Editing a nanobody against the pseudopilin GspG

The target is GspG, the major pseudopilin of the gammaproteobacterial type II secretion system: LASLVVPNLLGSKEKADRQKAISDIVALENALDMYRLDNGRYPTTEQGLEALIQQPANMADSRNYRTGGYIKRLPKDPWGNDYQYLSPGE

The starting nanobody, numbered sequentially like the target: QVQLVESGGGLVQPGRSLRLSCAASGYTIKFLTMAWYRQAPGKQRELVASINKDGSTNYADSVKGRFTISRDNGKNTVYLQMNSLKPEDTAVYYCNVLGLDYWGQGTQVTVSS

Predicted complex (target, then binder):
Amino acid sequence: LASLVVPNLLGSKEKADRQKAISDIVALENALDMYRLDNGRYPTTEQGLEALIQQPANMADSRNYRTGGYIKRLPKDPWGNDYQYLSPGE
Amino acid sequence: QVQLVESGGGLVQPGRSLRLSCAASGYTIKFLTMAWYRQAPGKQRELVASINKDGSTNYADSVKGRFTISRDNGKNTVYLQMNSLKPEDTAVYYCNVLGLDYWGQGTQVTVSS
């Protein structure tokens, strides 16, 4: 559920940066939940958010991976960094 | 696979109401944050309202107090109640899974004398 490491939004200087980060996180959460519903689990930490873009080579069961992935592209946070991901239970 | 079909648009006079529906198929929306967007001619698509899985909502400032997003997970459907419509609400309205790209055809809303 809360598989994303939330950036520190309290240090944001602008409302727009906070709104973008919140929107990005919701989009990633939606994509992760769709991944889990198709594949039975969230991506592992090693597979990462890239699993949302293209099927991981090390999937235990690849039969249900959605053609075209789960999100069009991975957003970067307002400071240009990748969002960090930790798989639940890893 | 995910299919979203918008309906309920039409031509109405200013001050009137419309209720839009978004029927989802091929996937359950129960655990997803859903959103309504709109796109007026010559403008970029903008987020109008969103509703997350626990029912909490967010609205664009331009529609606060006039529009209400809701969901019925049993029908796999999202709604947008639009009251006190203004000419500037004229647009094609789309629903989607927030931030993702499962766009349908949309439903036209025209507010005009």

All structures and binding effects here are computed, not measured.

The first trial is Y27I/V97P/Y102F. In CDR1, Tyr27 lies against the target's Met34, Leu37 and Asp38 and hydrogen-bonds to the Met34 backbone. In CDR3, Val97 touches target Asn30 and Tyr102 touches Met34. The modelled interaction gets stronger, and this variant becomes the parent sequence. Ile27 keeps only Met34 and Pro97 grazes Asn30, but Phe102 adds target Arg66, which also hydrogen-bonds to the binder's Gly26 backbone. These Arg66 contacts may outweigh the losses, though no edit can be credited alone.

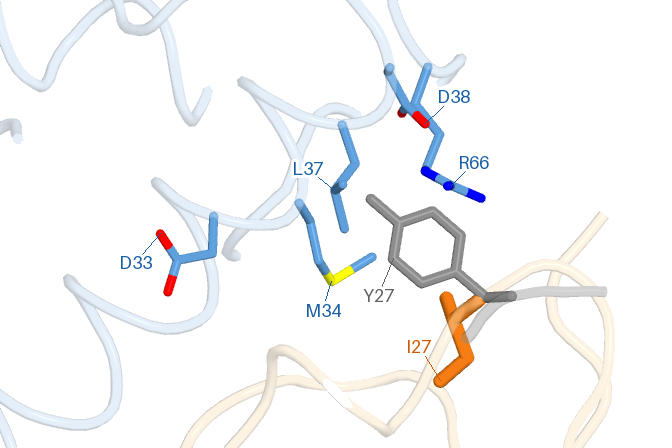
Y27I near target Met34, Leu37 and Asp38, with the old side chain gray, the new one orange and target residues blue. The close-ups each come from a single predicted structure, whose polar contacts are dashed; the discussion ignores those that don't recur across predictions.

Next is L32G/K53A/D101E. Leu32 rests on target Asn30 and Met34, Lys53 in CDR2 forms a salt bridge with Asp33, and Asp101 meets Lys72. Predicted affinity is far lower, with no reliable placement of the binder. Removing a hydrophobic contact and a charge pair together is plausibly too costly.

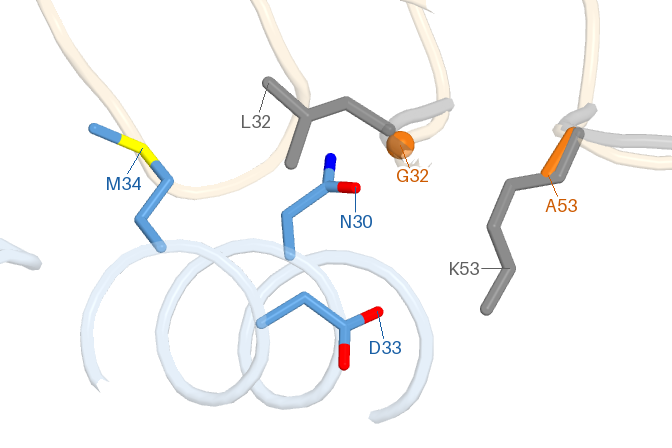
L32G/K53A overlaid on the parent's pose, near target Asn30, Asp33 and Met34.

I27Y/P97V/L100I restores two starting residues, at positions touching target Met34 and Asn30, and alters Leu100, which sits against Asn30, Ala31 and Ile71. The calculation strongly disfavors it and leaves the pose uncertain. Tyr27 and Val97 were tolerated at the start, so suspicion falls on isoleucine, which branches closer to the backbone than leucine.

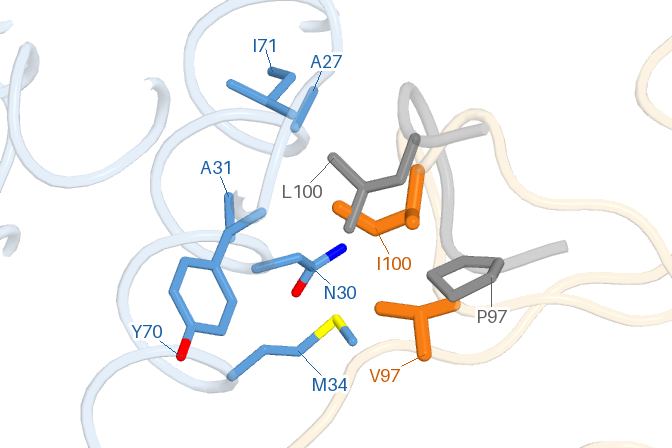
L100I/P97V near target Asn30, Ala31 and Ile71.

In F31V/L32W/F102D, Phe31 starts on target Leu37, Leu32 on Asn30 and Met34, and Phe102 on Met34 and Arg66. The modelled interaction weakens. The binder shifts, with Trp32 on target Gln84 and Leu86, Val31 brushing Thr45, and Asp102 lacking a steady partner. Disturbing both residues that cover Met34 may undo the original fit.

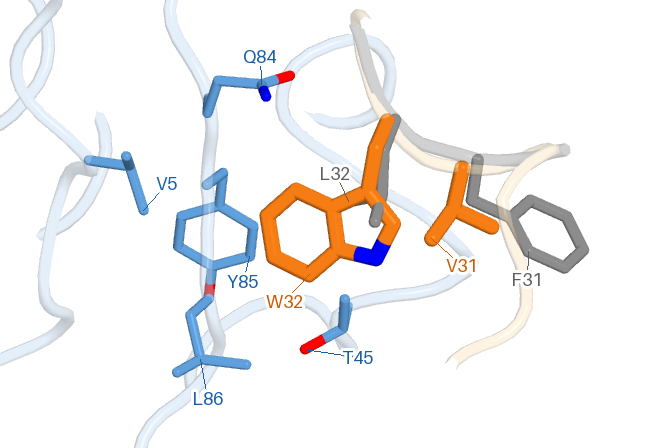
L32W/F31V near target Thr45, Gln84 and Leu86, with the parent overlaid on the variant's pose.

T33N/L100Y/D101I changes Thr33, which touches target Val26 and hydrogen-bonds through its backbone to Asn30, along with Leu100 beside Ala31 and Asp101 beside Lys72. Predicted affinity drops sharply, and no dependable pose emerges. Tyrosine may be too large for leucine's niche, and isoleucine removes a negative charge next to a lysine.

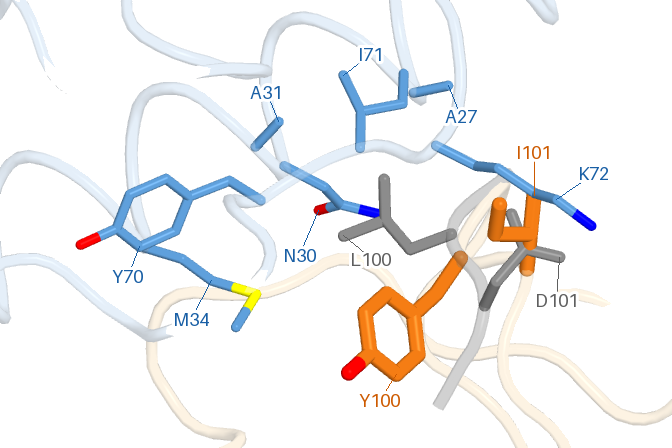
L100Y/D101I overlaid on the parent's pose, near target Ala31, Ile71 and Lys72.

P97S/L98T/G99M rewrites a stretch of CDR3. Pro97 skims target Asn30, Leu98 covers Val26 with its backbone bonded to Asn30, and Gly99 just reaches Ala27 and Ile71. The modelled interaction is much weaker and the placement unclear. Proline's rigidity and glycine's freedom to turn may both shape this loop, while threonine offers Val26 less nonpolar surface.

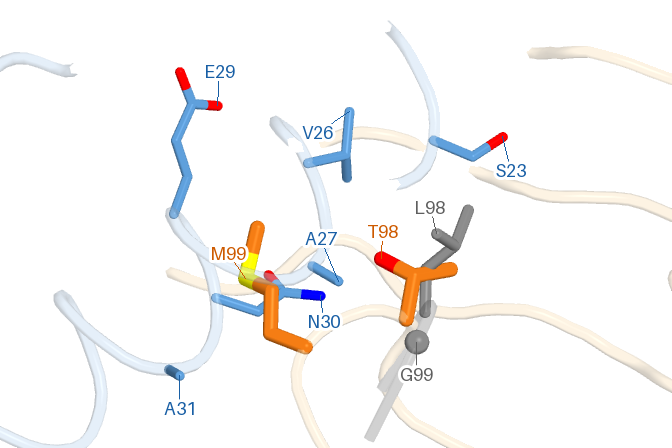
G99M/L98T overlaid on the parent's pose, near target Val26, Ala27 and Asn30.

L98V/G99F again edits the leucine on target Val26 and the glycine near Ala27. The pair is heavily disfavored by the calculation, with no convincing pose. Valine has less reach, and a ring at 99 may find no room against the target helix.

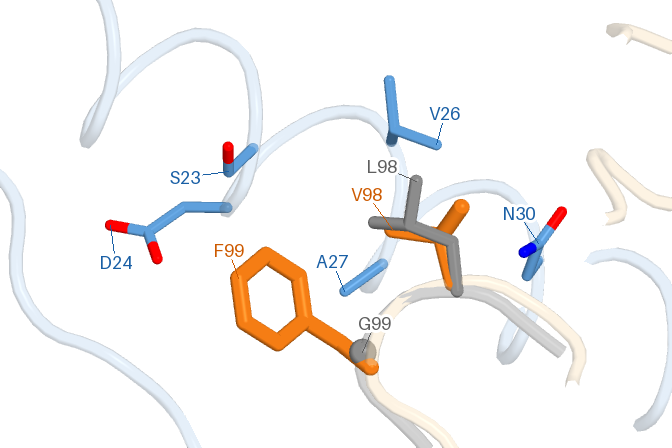
G99F/L98V near target Val26, Ala27 and Asn30.

F31Y/T33S/F102Y adds hydroxyls to the rings on target Leu37 and on Met34 and Arg66, and removes a methyl from the threonine on Val26. Predicted affinity is much lower. Tyr31 keeps Leu37, but Ser33 retains only its backbone bond to Asn30, and Tyr102 loses Arg66. Those two lost contacts could explain the drop.

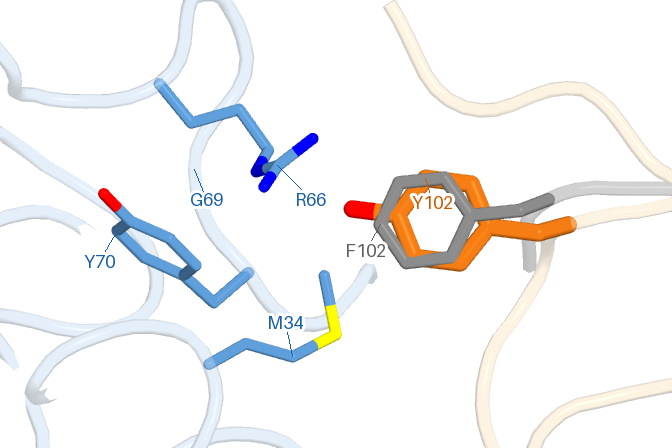
F102Y near target Met34, Arg66 and Tyr70.

I27Y/T33Q replaces the isoleucine on target Met34 and the threonine on Val26. The modelled interaction becomes far weaker, and the binder's position is unresolved. Since the starting design accommodates Tyr27, the long, polar glutamine beside a nonpolar valine is the likelier cause.

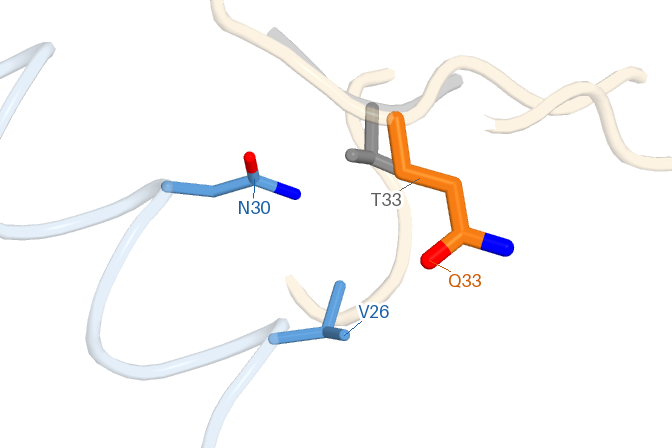
T33Q near target Val26 and Asn30.

L98Y/G99W puts large aromatics in place of the leucine on target Val26 and the glycine near Ala27 and Ile71. The calculation disfavors this by a wide margin. The binder docks differently, with Tyr98 hydrogen-bonding to target Asp77 and Asn81, and Trp99 against Pro7 and Asn8. The original site probably cannot hold this much bulk.

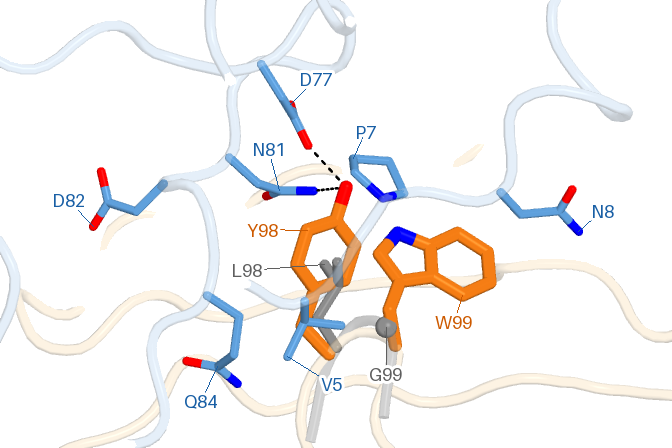
L98Y/G99W near target Pro7, Asn8, Asp77 and Asn81, with the parent overlaid on the variant's pose.

I27Y/L100Y/D101I edits the residues on target Met34, Ala31 and Lys72, respectively. Predicted affinity falls steeply, without a trustworthy pose. L100Y/D101I has now fared badly both with and without Thr33, which points toward that pair.

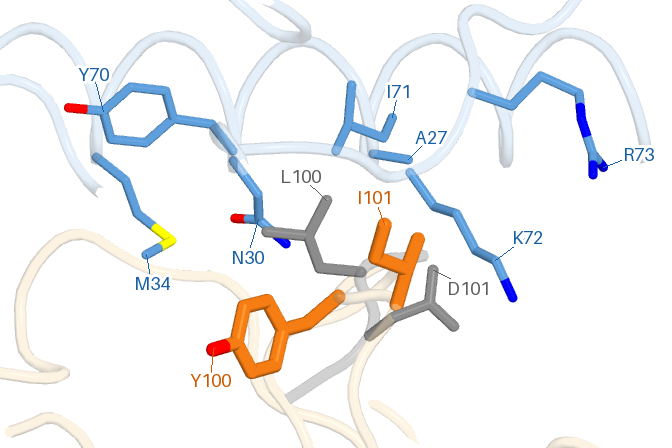
L100Y/D101I overlaid on the parent's pose, near target Asn30, Ile71 and Lys72.

F31L/L100Y changes the ring on target Leu37 and the leucine against Asn30, Ala31 and Ile71. The modelled interaction weakens greatly, and the docking is uncertain. Asp101 is intact this time, adding to the suspicion that tyrosine crowds position 100.

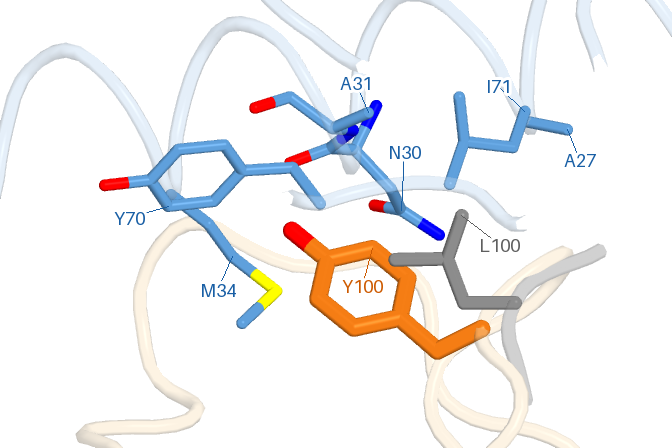
L100Y overlaid on the parent's pose, near target Asn30, Ala31 and Ile71.

In F31Y/P97E/L98F, the outgoing residues touch target Leu37, Asn30 and Val26, respectively. The combination is strongly disfavored by the calculation and yields no reliable pose. Glutamate adds charge and removes proline's constraint on the loop, but its effect cannot be separated from the others.

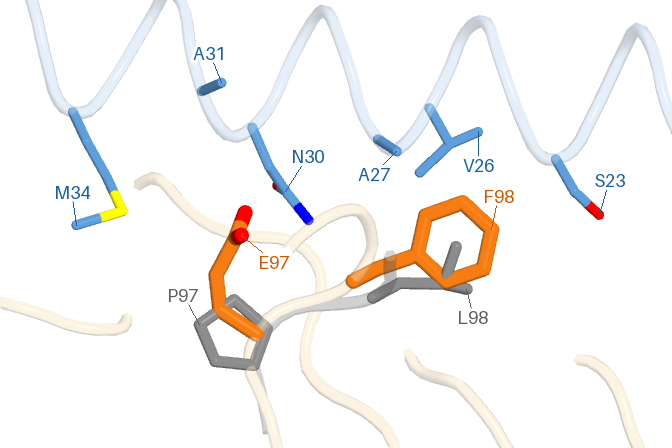
L98F/P97E overlaid on the parent's pose, near target Val26, Asn30 and Met34.

I27S/L98F shrinks the residue on target Met34 and enlarges the one on Val26. Predicted affinity is higher, and this becomes the parent sequence. Phe98 keeps Val26 and the backbone bond to Asn30 while reaching target Ser23, and Ser27 touches Leu37. The binder's Gly26 loses its bond to Arg66, but its Gln1 now meets Arg66 and hydrogen-bonds to the Asn64 backbone, and Pro97 settles on Met34. The ring probably covers more of the helix, while the smaller serine may let the binder's N-terminus approach.

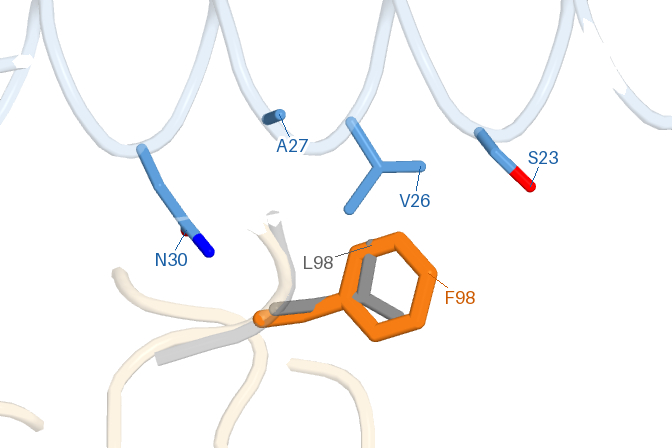
L98F near target Ser23, Val26 and Asn30.

F98L/F102T replaces the ring on target Ser23 and Val26 and the ring on Met34, Arg66 and Tyr70. The modelled interaction gets much weaker. Leu98 loses Ser23, Thr102 makes only a hydrogen bond to Arg66, and Leu100 leaves its niche for target Arg66 and Tyr70. The two rings may help hold CDR3 in place.

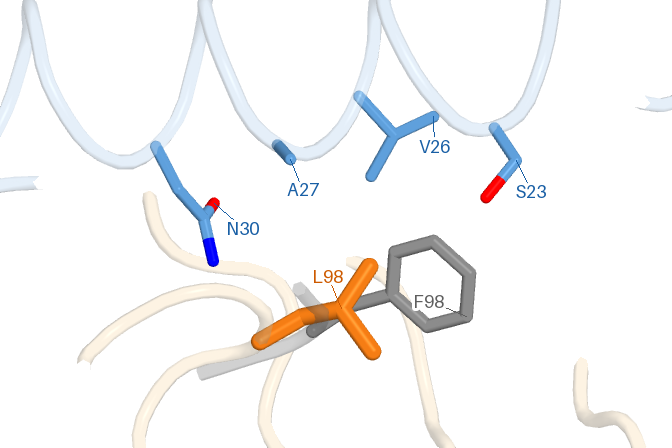
F98L near target Ser23, Val26 and Asn30.

P97A/F98W alters the proline on target Met34 and the ring on Ser23 and Val26. Predicted affinity is far lower, with the pose in doubt. Alanine may loosen the loop, or tryptophan may overfill the space.

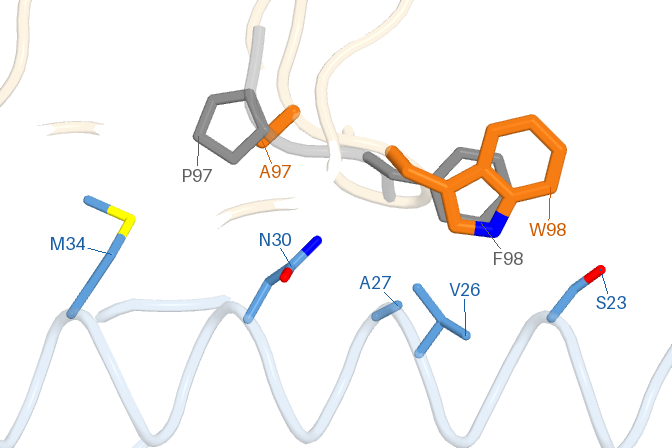
F98W/P97A near target Ser23, Val26 and Met34.

T28I/F31L edits two CDR1 residues that now only brush the target, at Leu37 and Asp33. The calculation disfavors the pair. Ile28 stays marginal, Leu31 contacts Leu37, and the binder's Lys53 regains its salt bridge to Asp33. However, Gln1 loses its bond to target Asn64 and Pro97 leaves Met34, suggesting that gains at this edge cost contacts elsewhere.

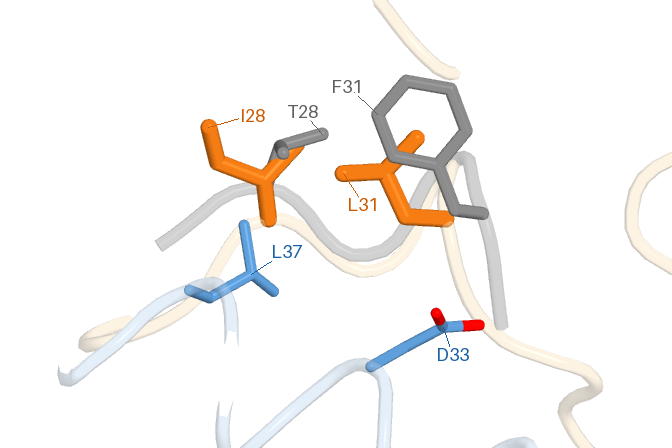
F31L/T28I near target Asp33 and Leu37.

F98L/F102Y returns the ring on target Ser23 and Val26 and the ring on Met34, Arg66 and Tyr70 to their starting residues. The modelled interaction is far weaker. Tyr102 hydrogen-bonds to Arg66 and Thr28 settles on Leu37, but target Ser23 and Tyr70 are lost, as are the Gln1 bond to Asn64 and the Pro97 contact with Met34. One added hydrogen bond apparently cannot offset these losses.

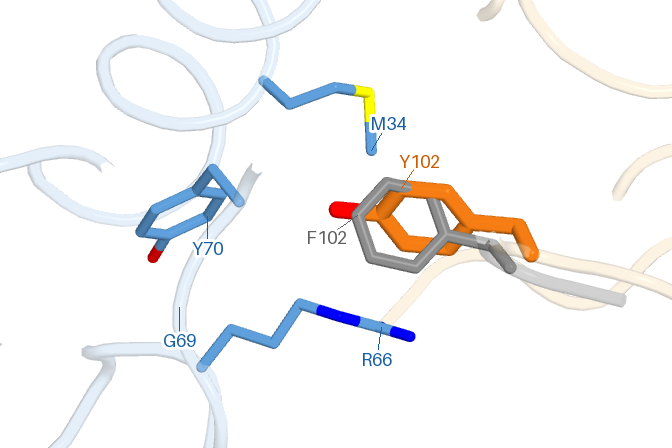
F102Y near target Met34, Arg66 and Tyr70.

The best design by prediction carries Y27S/V97P/L98F/Y102F relative to the start, and its interface is modelled with confidence: QVQLVESGGGLVQPGRSLRLSCAASGSTIKFLTMAWYRQAPGKQRELVASINKDGSTNYADSVKGRFTISRDNGKNTVYLQMNSLKPEDTAVYYCNPFGLDFWGQGTQVTVSS

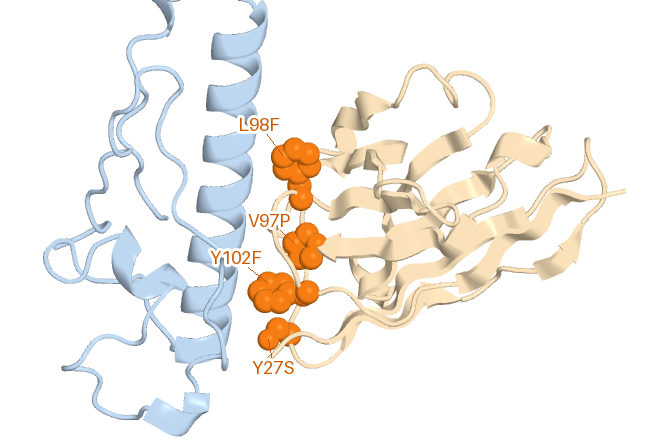
The final complex, with the target pale blue, the binder pale orange and side chains that differ from the start as orange spheres.

The predictions favor a binder that covers the target helix from Ser23 to Leu37 with well-fitted, mostly nonpolar side chains. Phe98 and Thr33 share target Val26, and both hydrogen-bond to Asn30 through their backbones. Leu32, Pro97 and Phe102 surround target Met34, with Phe102 extending to Arg66 and Tyr70. Leu100 fits against target Asn30, Ala31 and Ile71, and the acidic Asp101 sits by Lys72. At the edge, a small serine serves at 27, while the binder's first two residues engage target Arg66.

Because edits came in groups, the cautions for single positions are inferences. The calculation disfavors variants that put a bulky side chain at Gly99, isoleucine or tyrosine at 100, or a more polar residue at 33 or 102. It also disfavors those that give up Pro97 or carry valine, threonine, tyrosine or tryptophan at 98.